An arginine in a loop near the N-terminus of FabZ, a dehydratase of bacterial fatty acid synthesis, was the most distinctive residue of this site, with the heavy chain of the starting antibody Fv gathered around it. Every statement about binding here rests on a computed assessment of a modelled interface, and neither structures nor outcomes were measured.

Target sequence: MNILPRKITDKAVVENLIPQKAPFVMVDSLHAFSSEMITAGLTVTADNLFTDNNNFQESGIIEHMAQSVALHTGYDFFLKEEHAPTGYIGAIKKITIEELPKVGDTLITTVHILQEFMGITLVSVSTKCNGEVIAIGEMKTALA

Starting Fv: VH: QVQLQESGPGLVKPSQTLSLTCSFSGFSLNTDDIGVGWIRQPSGKGLEWLAYIDYDDEKEYNPSLKSRLTISKDTSKNQVSLKITSVTAADTAVYFCARLKGTIFDYWGQGTLVTVSS VL: DIQMTQSTSSLSASVGDRVTITCRASQRTHHQLAWYQQKPGKAVKLLIYYSNYLFSGVPSRFSGSGSGTDYTLTISSLQQEDFATYFCQQFRTYPWTFGQGTKLEIK

Co-folded model of the target and the binder:
């Protein structure tokens, strides 16, 4: 299922697969990829835009989830050797956040493609911190 | 800071086993996404990938040589070893070890020449 | 297996020249290609990975390009220290394979 033979941890490679630029980049690694899923990572740093007083804020977690979805599209088009289209988040539903990560923690987010229809994609997202699920939700996305 | 160094016998007789050791510093095989691989270069020829081993003991071998190759690690000593059995003159080459980060050989040793001769 | 072909085995150039070195794969590599520099008796140096990403510490005069099966390494203004042999390598599929090399010599 996963077609990625080894994970990609080079920040420059990962950053170029999404439209966001420093300091607004909230993914730093690509762990697994298929047509139906992606697993992406982020290590929380003290200087991260969404870190406040040693805690990675809820808005940072949501942005990390959104950028994990964007990373799936970016890597898909990278494999096609095409320029990725602009994507939009159309809706965010059922977001539950149990706790905030701390500086030094590593987030691992798994995105599953649930449904695609006429350029709209429904996904589920689940974020683990230190092996425990700390956030889950669903998103609808669209390509321009 | 990252350094790798190959050591080997210099000269090996045909049909014997060639044993190579890669000693490295500036990184550890306890680190996620890190491994060490072996590449060789016969005189005046191109590079040939042989094998790698990673932090999680995942191994891959070049299929053309797999029956003769064994890669192993000693994480506490910062060493990776390669054995090649039943050597012939075709195994005469400079042998390199290199750090594998993901799929990329980012830092290499200087290489060690091994000659297979009667 | 993916075969990597560097059709030019030797290339002569002068300091200051723009130099391109080509690499062709027998199958698509999906940008999963690296470029290396080799000098006799020295450690091999990574220059470019994922077809066009410059490795840390490598001078900006080096660049990579290409897609599909056709890739190039470019040196925009050749320096004395750039005379070496250059190899491409694919890491798309096992076994990982290298091109035969292109030796860049002083004209």
């Amino acid at each position: 299922m996963n077609i990625l033979p080894r994970k990609i941890t080079d920040k420059a490679v990962v950053e170029n697969l999404i439209p966001q630029k420093a300091p607004f980049v909230m993914v730093d690694s690509l762990h697994a990829f298929s047509s139906e899923m992606i697993t992406a990572g982020l290590t929380v740093t003290a200087d991260n835009l969404f870190t406040d007083n040693n805690n990675f804020q809820e808005s940072g977690i949501i942005e990390h989830m959104a950028q994990s979805v964007a990373l799936h599209t970016g890597y898909d088009f990278f494999l096609k050797e095409e320029h990725a289209p602009t994507g939009y988040i159309g809706a965010i539903k059922k977001i539950t956040i149990e706790e905030l990560p701390k500086v030094g923690d590593t987030l691992i987010t798994t995105v599953h493609i649930l449904q695609e229809f006429m350029g709209i994609t429904l996904v589920s997202v689940s974020t683990k911190c230190n092996g425990e699920v700390i956030a889950i939700g669903e998103m609808k996305t669209a390509l321009a | 800071q990252v350094q790798l160094q190959e050591s080997g016998p210099g000269l090996v007789k045909p049909s014997q086993t060639l044993s190579l050791t890669c000693s490295f510093s500036g990184f550890s095989l306890n680190t996620d996404d890190i491994g060490v691989g072996w590449i060789r270069q016969p005189s005046g020829k191109g590079l040939e990938w042989l094998a790698y081993i990673d932090y999680d003991d995942e191994k891959e071998y070049n299929p053309s040589l797999k029956s003769r190759l064994t890669i192993s690690k000693d994480t506490s000593k910062n060493q990776v070893s390669l054995k090649i059995t039943s050597v012939t003159a075709a195994d005469t080459a400079v042998y390199f070890c290199a750090r594998l980060k993901g799929t990329i050989f980012d830092y290499w040793g200087q290489g060690t020449l091994v000659t297979v001769s009667s | 297996d993916i075969q990597m072909t560097q059709s030019t085995s030797s290339l002569s150039a002068s300091v200051g020249d723009r130099v391109t070195i080509t690499c062709r794969a027998s199958q698509r590599t999906h940008h999963q290609l690296a470029w290396y520099q080799q000098k006799p008796g020295k450690a091999v140096k990574l220059l470019i990975y994922y077809s066009n990403y410059l490795f840390s510490g490598v001078p900006s005069r080096f660049s990579g390009s290409g897609s599909g099966t056709d890739y190039t390494l470019t040196i925009s203004s050749l320096q004395q220290e750039d005379f070496a042999t250059y190899f491409c390598q694919q890491f798309r599929t096992y076994p990982w394979t290298f091109g035969q090399g292109t030796k860049l010599e002083i004209k």

Binder residues are marked HC (heavy chain) or LC (light chain), and unmarked residues belong to FabZ. Numbering runs sequentially along each chain and follows no antibody scheme.

In the starting model that arginine, Arg6, formed salt bridges with HC Asp54 and HC Glu58 and lay against HC Tyr52, HC Leu100 and HC Thr103. The light chain covered a helical surface that included Ala12, Val13, Asn16, Phe78 and Leu79, and it reached the loop residues Asp10 and Glu81. Each variant was made from the best design at that point, called the parent sequence, and compared with it.

## Variant 1: HC G102M and LC Y49G

The pairing of HC G102M with LC Y49G was predicted to be damaging. In CDR-H3, HC Gly102 had made a backbone hydrogen bond to Arg6, while the framework residue LC Tyr49 had hydrogen-bonded to Asp10 and rested against Asp10 and Val13. The variant could not be placed reliably, so its contacts were unknown. Removing the tyrosine ring or crowding the Arg6 loop with methionine could each have contributed.

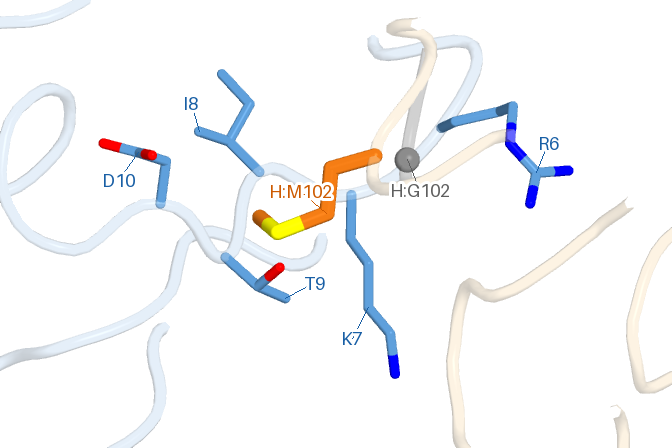
HC G102M is laid onto the parent's pose beside FabZ Arg6 to Asp10, with the old residue in gray, the new side chain in orange and target residues in blue. Each close-up shows one of several predicted models, with close polar atoms joined by dashes; the text counts only contacts that most of the models share.

## Variant 2: HC D54N and LC R28S

Computed binding went down sharply with HC D54N and LC R28S. Both mutations removed a charge from a salt bridge: HC Asp54 in CDR-H2 had paired with Arg6, and LC Arg28 in CDR-L1 with Glu81. Lost charge pairing was a plausible cause, although no dependable model of the complex emerged and the two effects could not be separated.

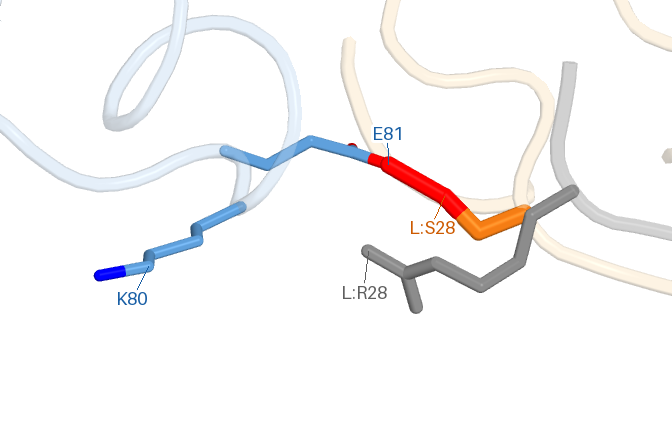
LC R28S is shown with FabZ Lys80 and Glu81.

## Variant 3: HC L100K and LC Y94L

The variant carrying HC L100K and LC Y94L scored far below the parent sequence. HC Leu100 in CDR-H3 had given Arg6 a nonpolar surface to lie against, whereas LC Tyr94 in CDR-L3 had only grazed it. A lysine there would put positive charge next to the arginine and might repel it, but the modelled arrangement was too uncertain to confirm this.

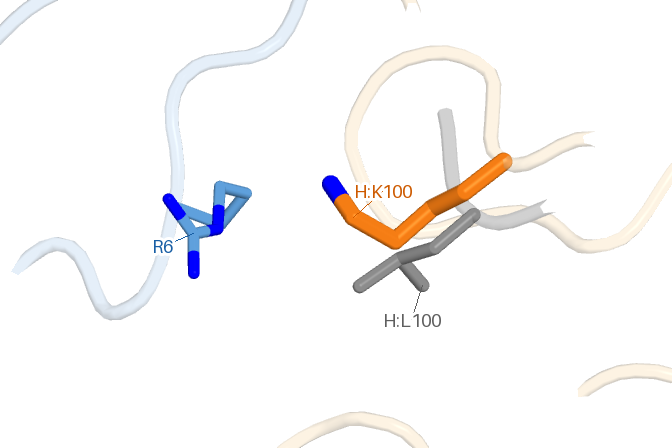
HC L100K appears next to FabZ Arg6.

## Variant 4: LC Y53F

On its own, LC Y53F was predicted to be advantageous, and it entered the parent sequence. The CDR-L2 tyrosine had lain across Ala12, Val13 and Asn16 and hydrogen-bonded to Asn16. Phenylalanine kept the packing and gave up the bond. The ring therefore seemed to be the useful part, perhaps because the hydroxyl's hydrogen bond did not repay the cost of taking it out of water.

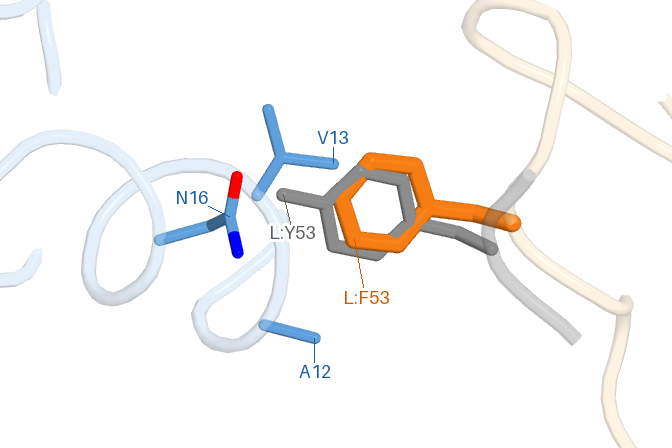
LC Y53F is drawn with FabZ Ala12, Val13 and Asn16.

## Variant 5: HC S28P and LC H31Y

With HC S28P and LC H31Y, computed binding went up substantially, and both were carried forward. LC His31 in CDR-L1 had touched Phe78, and the larger tyrosine ring kept that contact while extending to Glu81. HC position 28 in CDR-H1 had no lasting contact as either serine or proline. Broader aromatic packing was the visible explanation, but proline may also have helped by stiffening its loop.

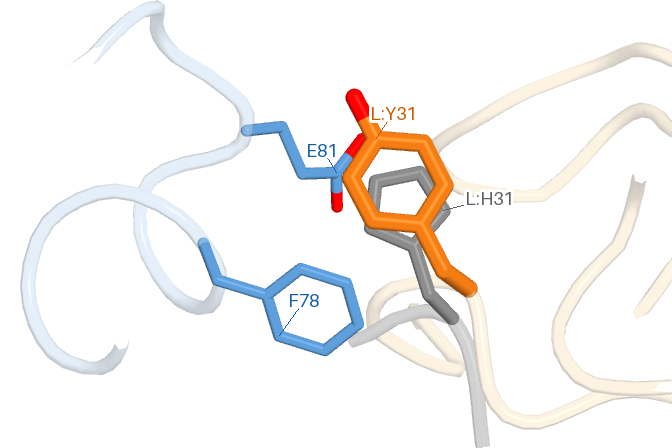
LC H31Y is shown beside FabZ Phe78 and Glu81.

## Variant 6: HC I34F and HC G102Q

Together, HC I34F and HC G102Q were predicted to be severely damaging. HC Ile34 in CDR-H1 had brushed Arg6, and phenylalanine made no consistent contact. HC Gln102 kept the backbone bond to Arg6, reached Lys7 and Thr9, and hydrogen-bonded to Thr9.

Elsewhere, HC Asp33 gained a salt bridge to Lys7, and Arg6 gained a hydrogen bond from HC Tyr52 and contact with LC Trp96 while losing its packing against HC Leu100. These mostly added contacts did not explain the drop. The bulkier residues may have strained the loops around Arg6.

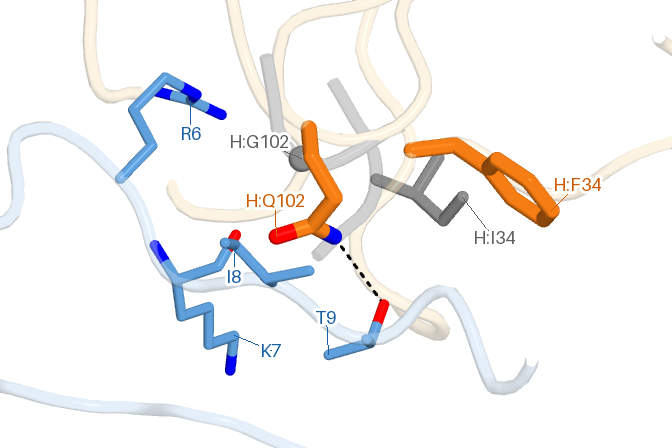
HC G102Q and HC I34F are seen with FabZ Arg6, Lys7, Ile8 and Thr9.

## Variant 7: LC R28N and LC Y94I

Combining LC R28N with LC Y94I sent computed binding steeply down. The short, neutral asparagine still hydrogen-bonded to Glu81 but could not reproduce the salt bridge. LC Tyr94 had rested on Pro5 in this parent, and isoleucine lost that contact. Aromatic rings often stack well against proline, so either loss could have mattered.

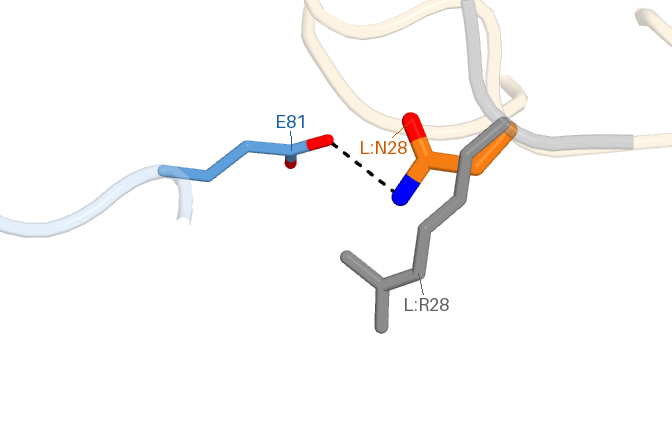
LC R28N is pictured with FabZ Glu81.

## Variant 8: HC G35A and LC H30A

The double mutation HC G35A and LC H30A scored far above the parent sequence, and this variant took its place. LC His30 in CDR-L1 had leaned on Leu79 and hydrogen-bonded to its backbone. Alanine still touched Leu79 and made a backbone hydrogen bond to Glu81, suggesting that a smaller side chain let the loop settle more favorably.

In CDR-H1, HC Gly35 had lacked any persistent contact, and alanine just reached Arg6. Its methyl group may have filled a small gap or steadied the backbone. Neither mutation was tested alone.

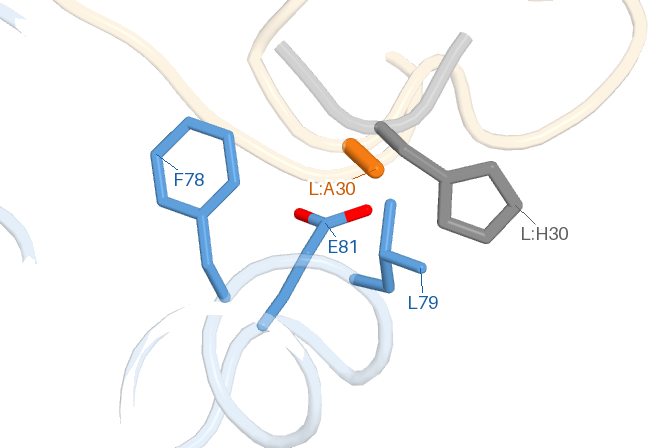
LC H30A is shown near FabZ Phe78, Leu79 and Glu81.

## Variant 9: HC T103N and LC R28Y

Computed binding went down when HC T103N was joined by LC R28Y. In CDR-H3, asparagine kept the threonine's contact with Arg6 and added a hydrogen bond to its backbone, while LC Tyr50 picked up Ile8. LC Tyr28 still lay against Glu81 but offered it no charge. The missing salt bridge may have outweighed the gains, though the asparagine could have carried its own cost.

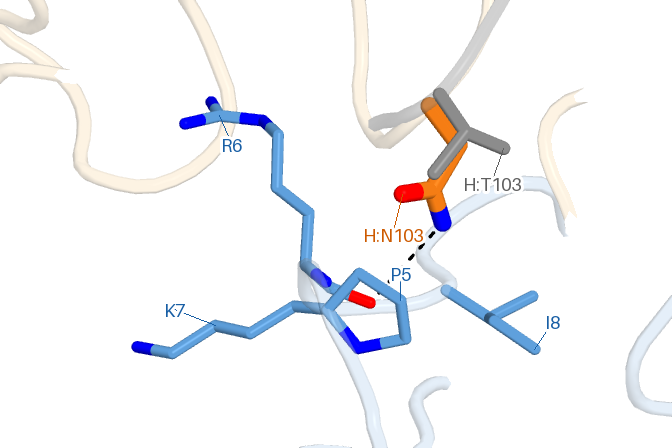
HC T103N is drawn alongside FabZ Pro5, Arg6, Lys7 and Ile8.

## Variant 10: LC R92A

LC R92A was predicted to be tolerated, leaving computed binding about level, and it was not carried forward. This CDR-L3 arginine had made only glancing contact with Leu79, and alanine made none that lasted. The long, charged side chain apparently contributed little at this edge of the interface.

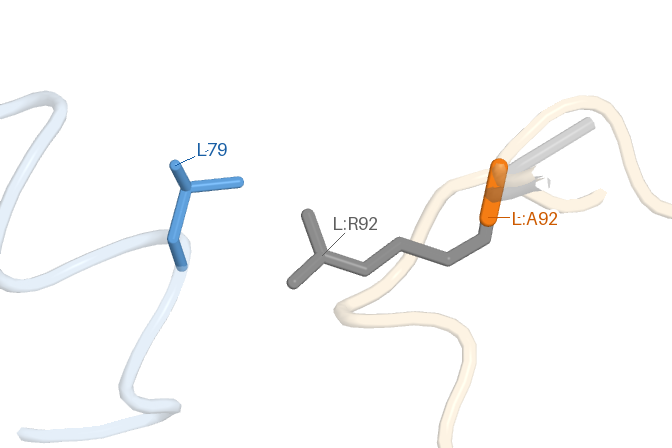
LC R92A appears with FabZ Leu79.

## Variant 11: LC R28Q and LC Y50N

A variant with LC R28Q and LC Y50N scored far below the parent sequence. LC Gln28 lost the salt bridge and only skimmed Leu79 and Glu81. In CDR-L2, LC Tyr50 had spanned Val13 and Phe78, whereas asparagine scarcely reached Val13. A small polar group was probably a poor match for that hydrophobic patch, compounding the loss of charge.

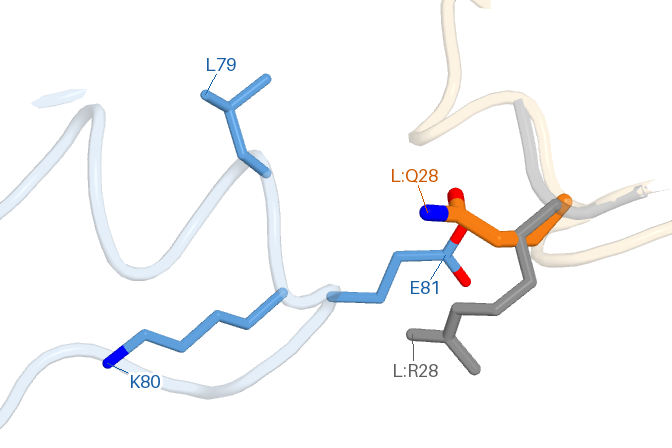
LC R28Q is shown with FabZ Leu79, Lys80 and Glu81.

## Variant 12: LC R28K and LC F53I

Introducing LC R28K and LC F53I was predicted to be damaging. Lysine kept the positive charge yet hardly met Glu81, which suggested that the salt bridge depended on arginine's reach and broad guanidinium group. LC Ile53 retained Ala12 and Val13 but lost the ring's contact with Asn16. Preserving charge and hydrophobicity had not been enough to preserve the contacts.

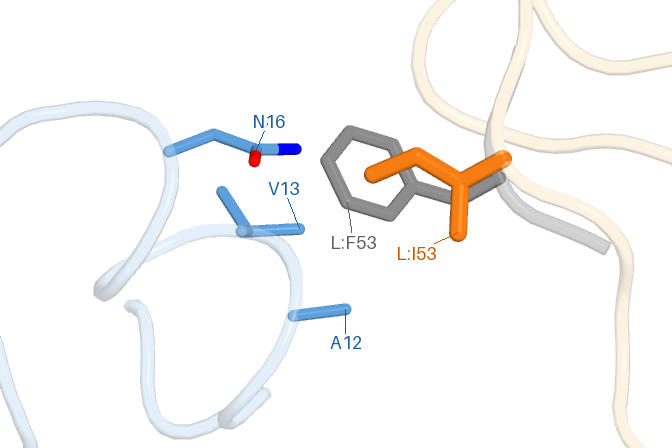
LC F53I is pictured beside FabZ Ala12, Val13 and Asn16.

## Variant 13: LC R28H and LC Y94W

LC R28H together with LC Y94W brought computed binding down. Histidine offered Glu81 a hydrogen bond in place of the arginine's packing and salt bridge. Tryptophan, although aromatic, did not hold the tyrosine's contact with Pro5, possibly because its larger ring fitted differently. Either change could have accounted for the decline.

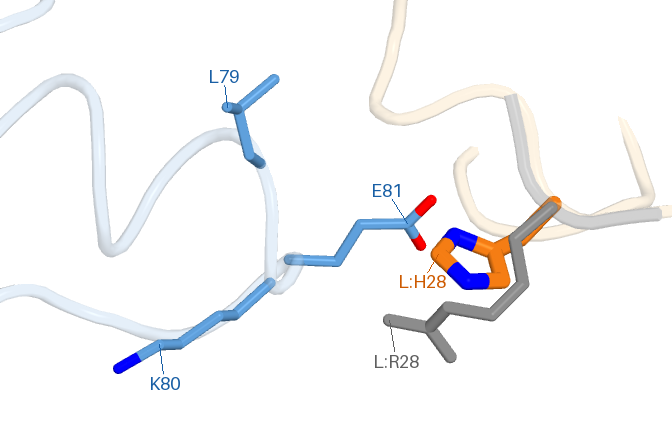
LC R28H is seen near FabZ Leu79, Lys80 and Glu81.

## Variant 14: HC D33Q and LC Y31K

With HC D33Q and LC Y31K, the design scored below the parent sequence. In CDR-H1, glutamine preserved the aspartate's contacts with Arg6 and Thr9 but removed a negative charge near a basic loop. LC Lys31 touched Phe78 and lost Glu81, forming no salt bridge despite its charge. LC Ala30 also traded its backbone bond to Glu81 for simple packing, so the tyrosine may have helped to position CDR-L1.

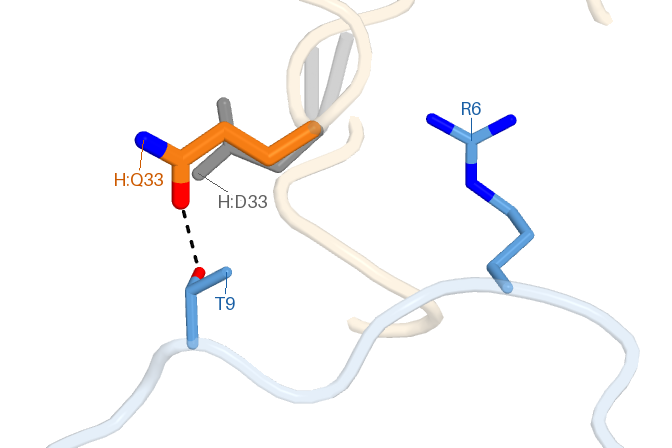
HC D33Q is drawn with FabZ Arg6 and Thr9.

## Variant 15: LC Y50W and LC F53A

The CDR-L2 mutations LC Y50W and LC F53A were jointly predicted to be damaging. Tryptophan kept Val13 and Phe78 and added Ile8, but alanine gave up Ala12, Val13 and Asn16, and LC Tyr49 stopped packing against Asp10 and Val13. Farther away, LC Tyr94 gained a hydrogen bond to the Pro5 backbone and LC Trp96 met Arg6. These additions seemingly failed to offset the thinner coverage of the helix.

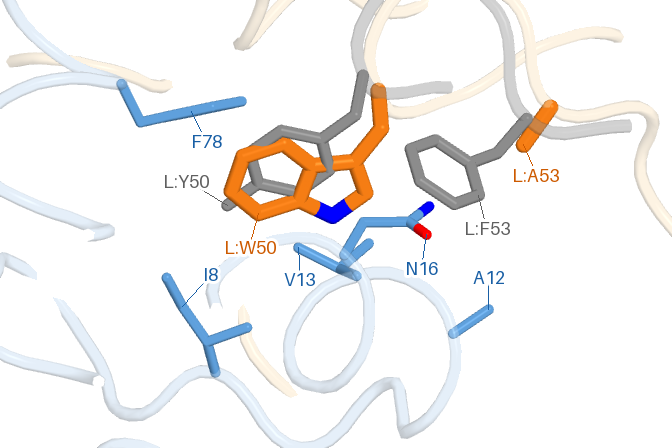
LC Y50W and LC F53A are shown with FabZ Ile8, Ala12, Val13, Asn16 and Phe78.

## The resulting design

Variant 8 was the best overall, scoring far above the starting Fv with a confidently modelled interface. It carried HC S28P, HC G35A, LC H30A, LC H31Y and LC Y53F.

Final Fv: VH: QVQLQESGPGLVKPSQTLSLTCSFSGFPLNTDDIAVGWIRQPSGKGLEWLAYIDYDDEKEYNPSLKSRLTISKDTSKNQVSLKITSVTAADTAVYFCARLKGTIFDYWGQGTLVTVSS VL: DIQMTQSTSSLSASVGDRVTITCRASQRTAYQLAWYQQKPGKAVKLLIYYSNFLFSGVPSRFSGSGSGTDYTLTISSLQQEDFATYFCQQFRTYPWTFGQGTKLEIK

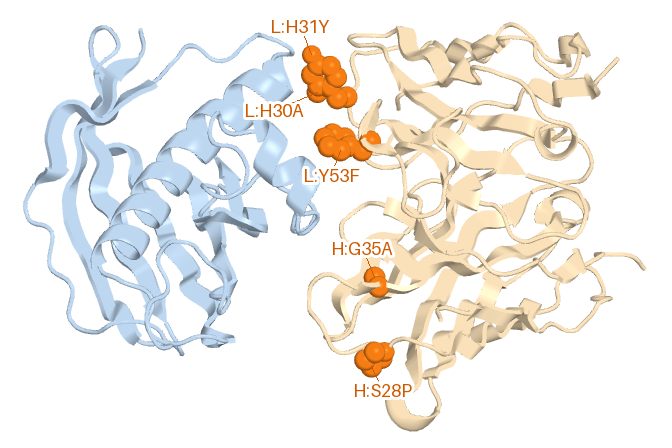
The final complex is shown with FabZ in pale blue, the Fv in pale orange and the side chains that differ from the start as orange spheres.

## What the predictions favored

Around Arg6 and Lys7, the predictions favored an acidic, close-fitting heavy chain. HC Asp54 and HC Asp32 supplied the salt bridges, HC Asp33 and HC Gly102 made backbone hydrogen bonds, and HC Tyr52, HC Leu100 and HC Thr103 enclosed the arginine. LC Tyr94 covered the adjacent Pro5.

On the helical surface they favored aromatic rings at LC positions 31, 49, 50 and 53, with phenylalanine preferred over tyrosine at LC position 53. Near Glu81, the best design combined a small residue at LC position 30 with LC Arg28. Every variant that replaced this arginine scored below its parent, although each also carried a second mutation. Only LC Y53F and the neutral LC R92A were tested singly, so the other preferences remained inferences.

The changes to avoid, on these predictions, were adding positive charge or large side chains around Arg6, neutralizing the partners of Arg6 and Glu81, and exchanging the light chain's interface rings for aliphatic or small polar groups. Extra hydrogen bonds were no reliable sign of better computed binding when existing packing or charge pairing was lost.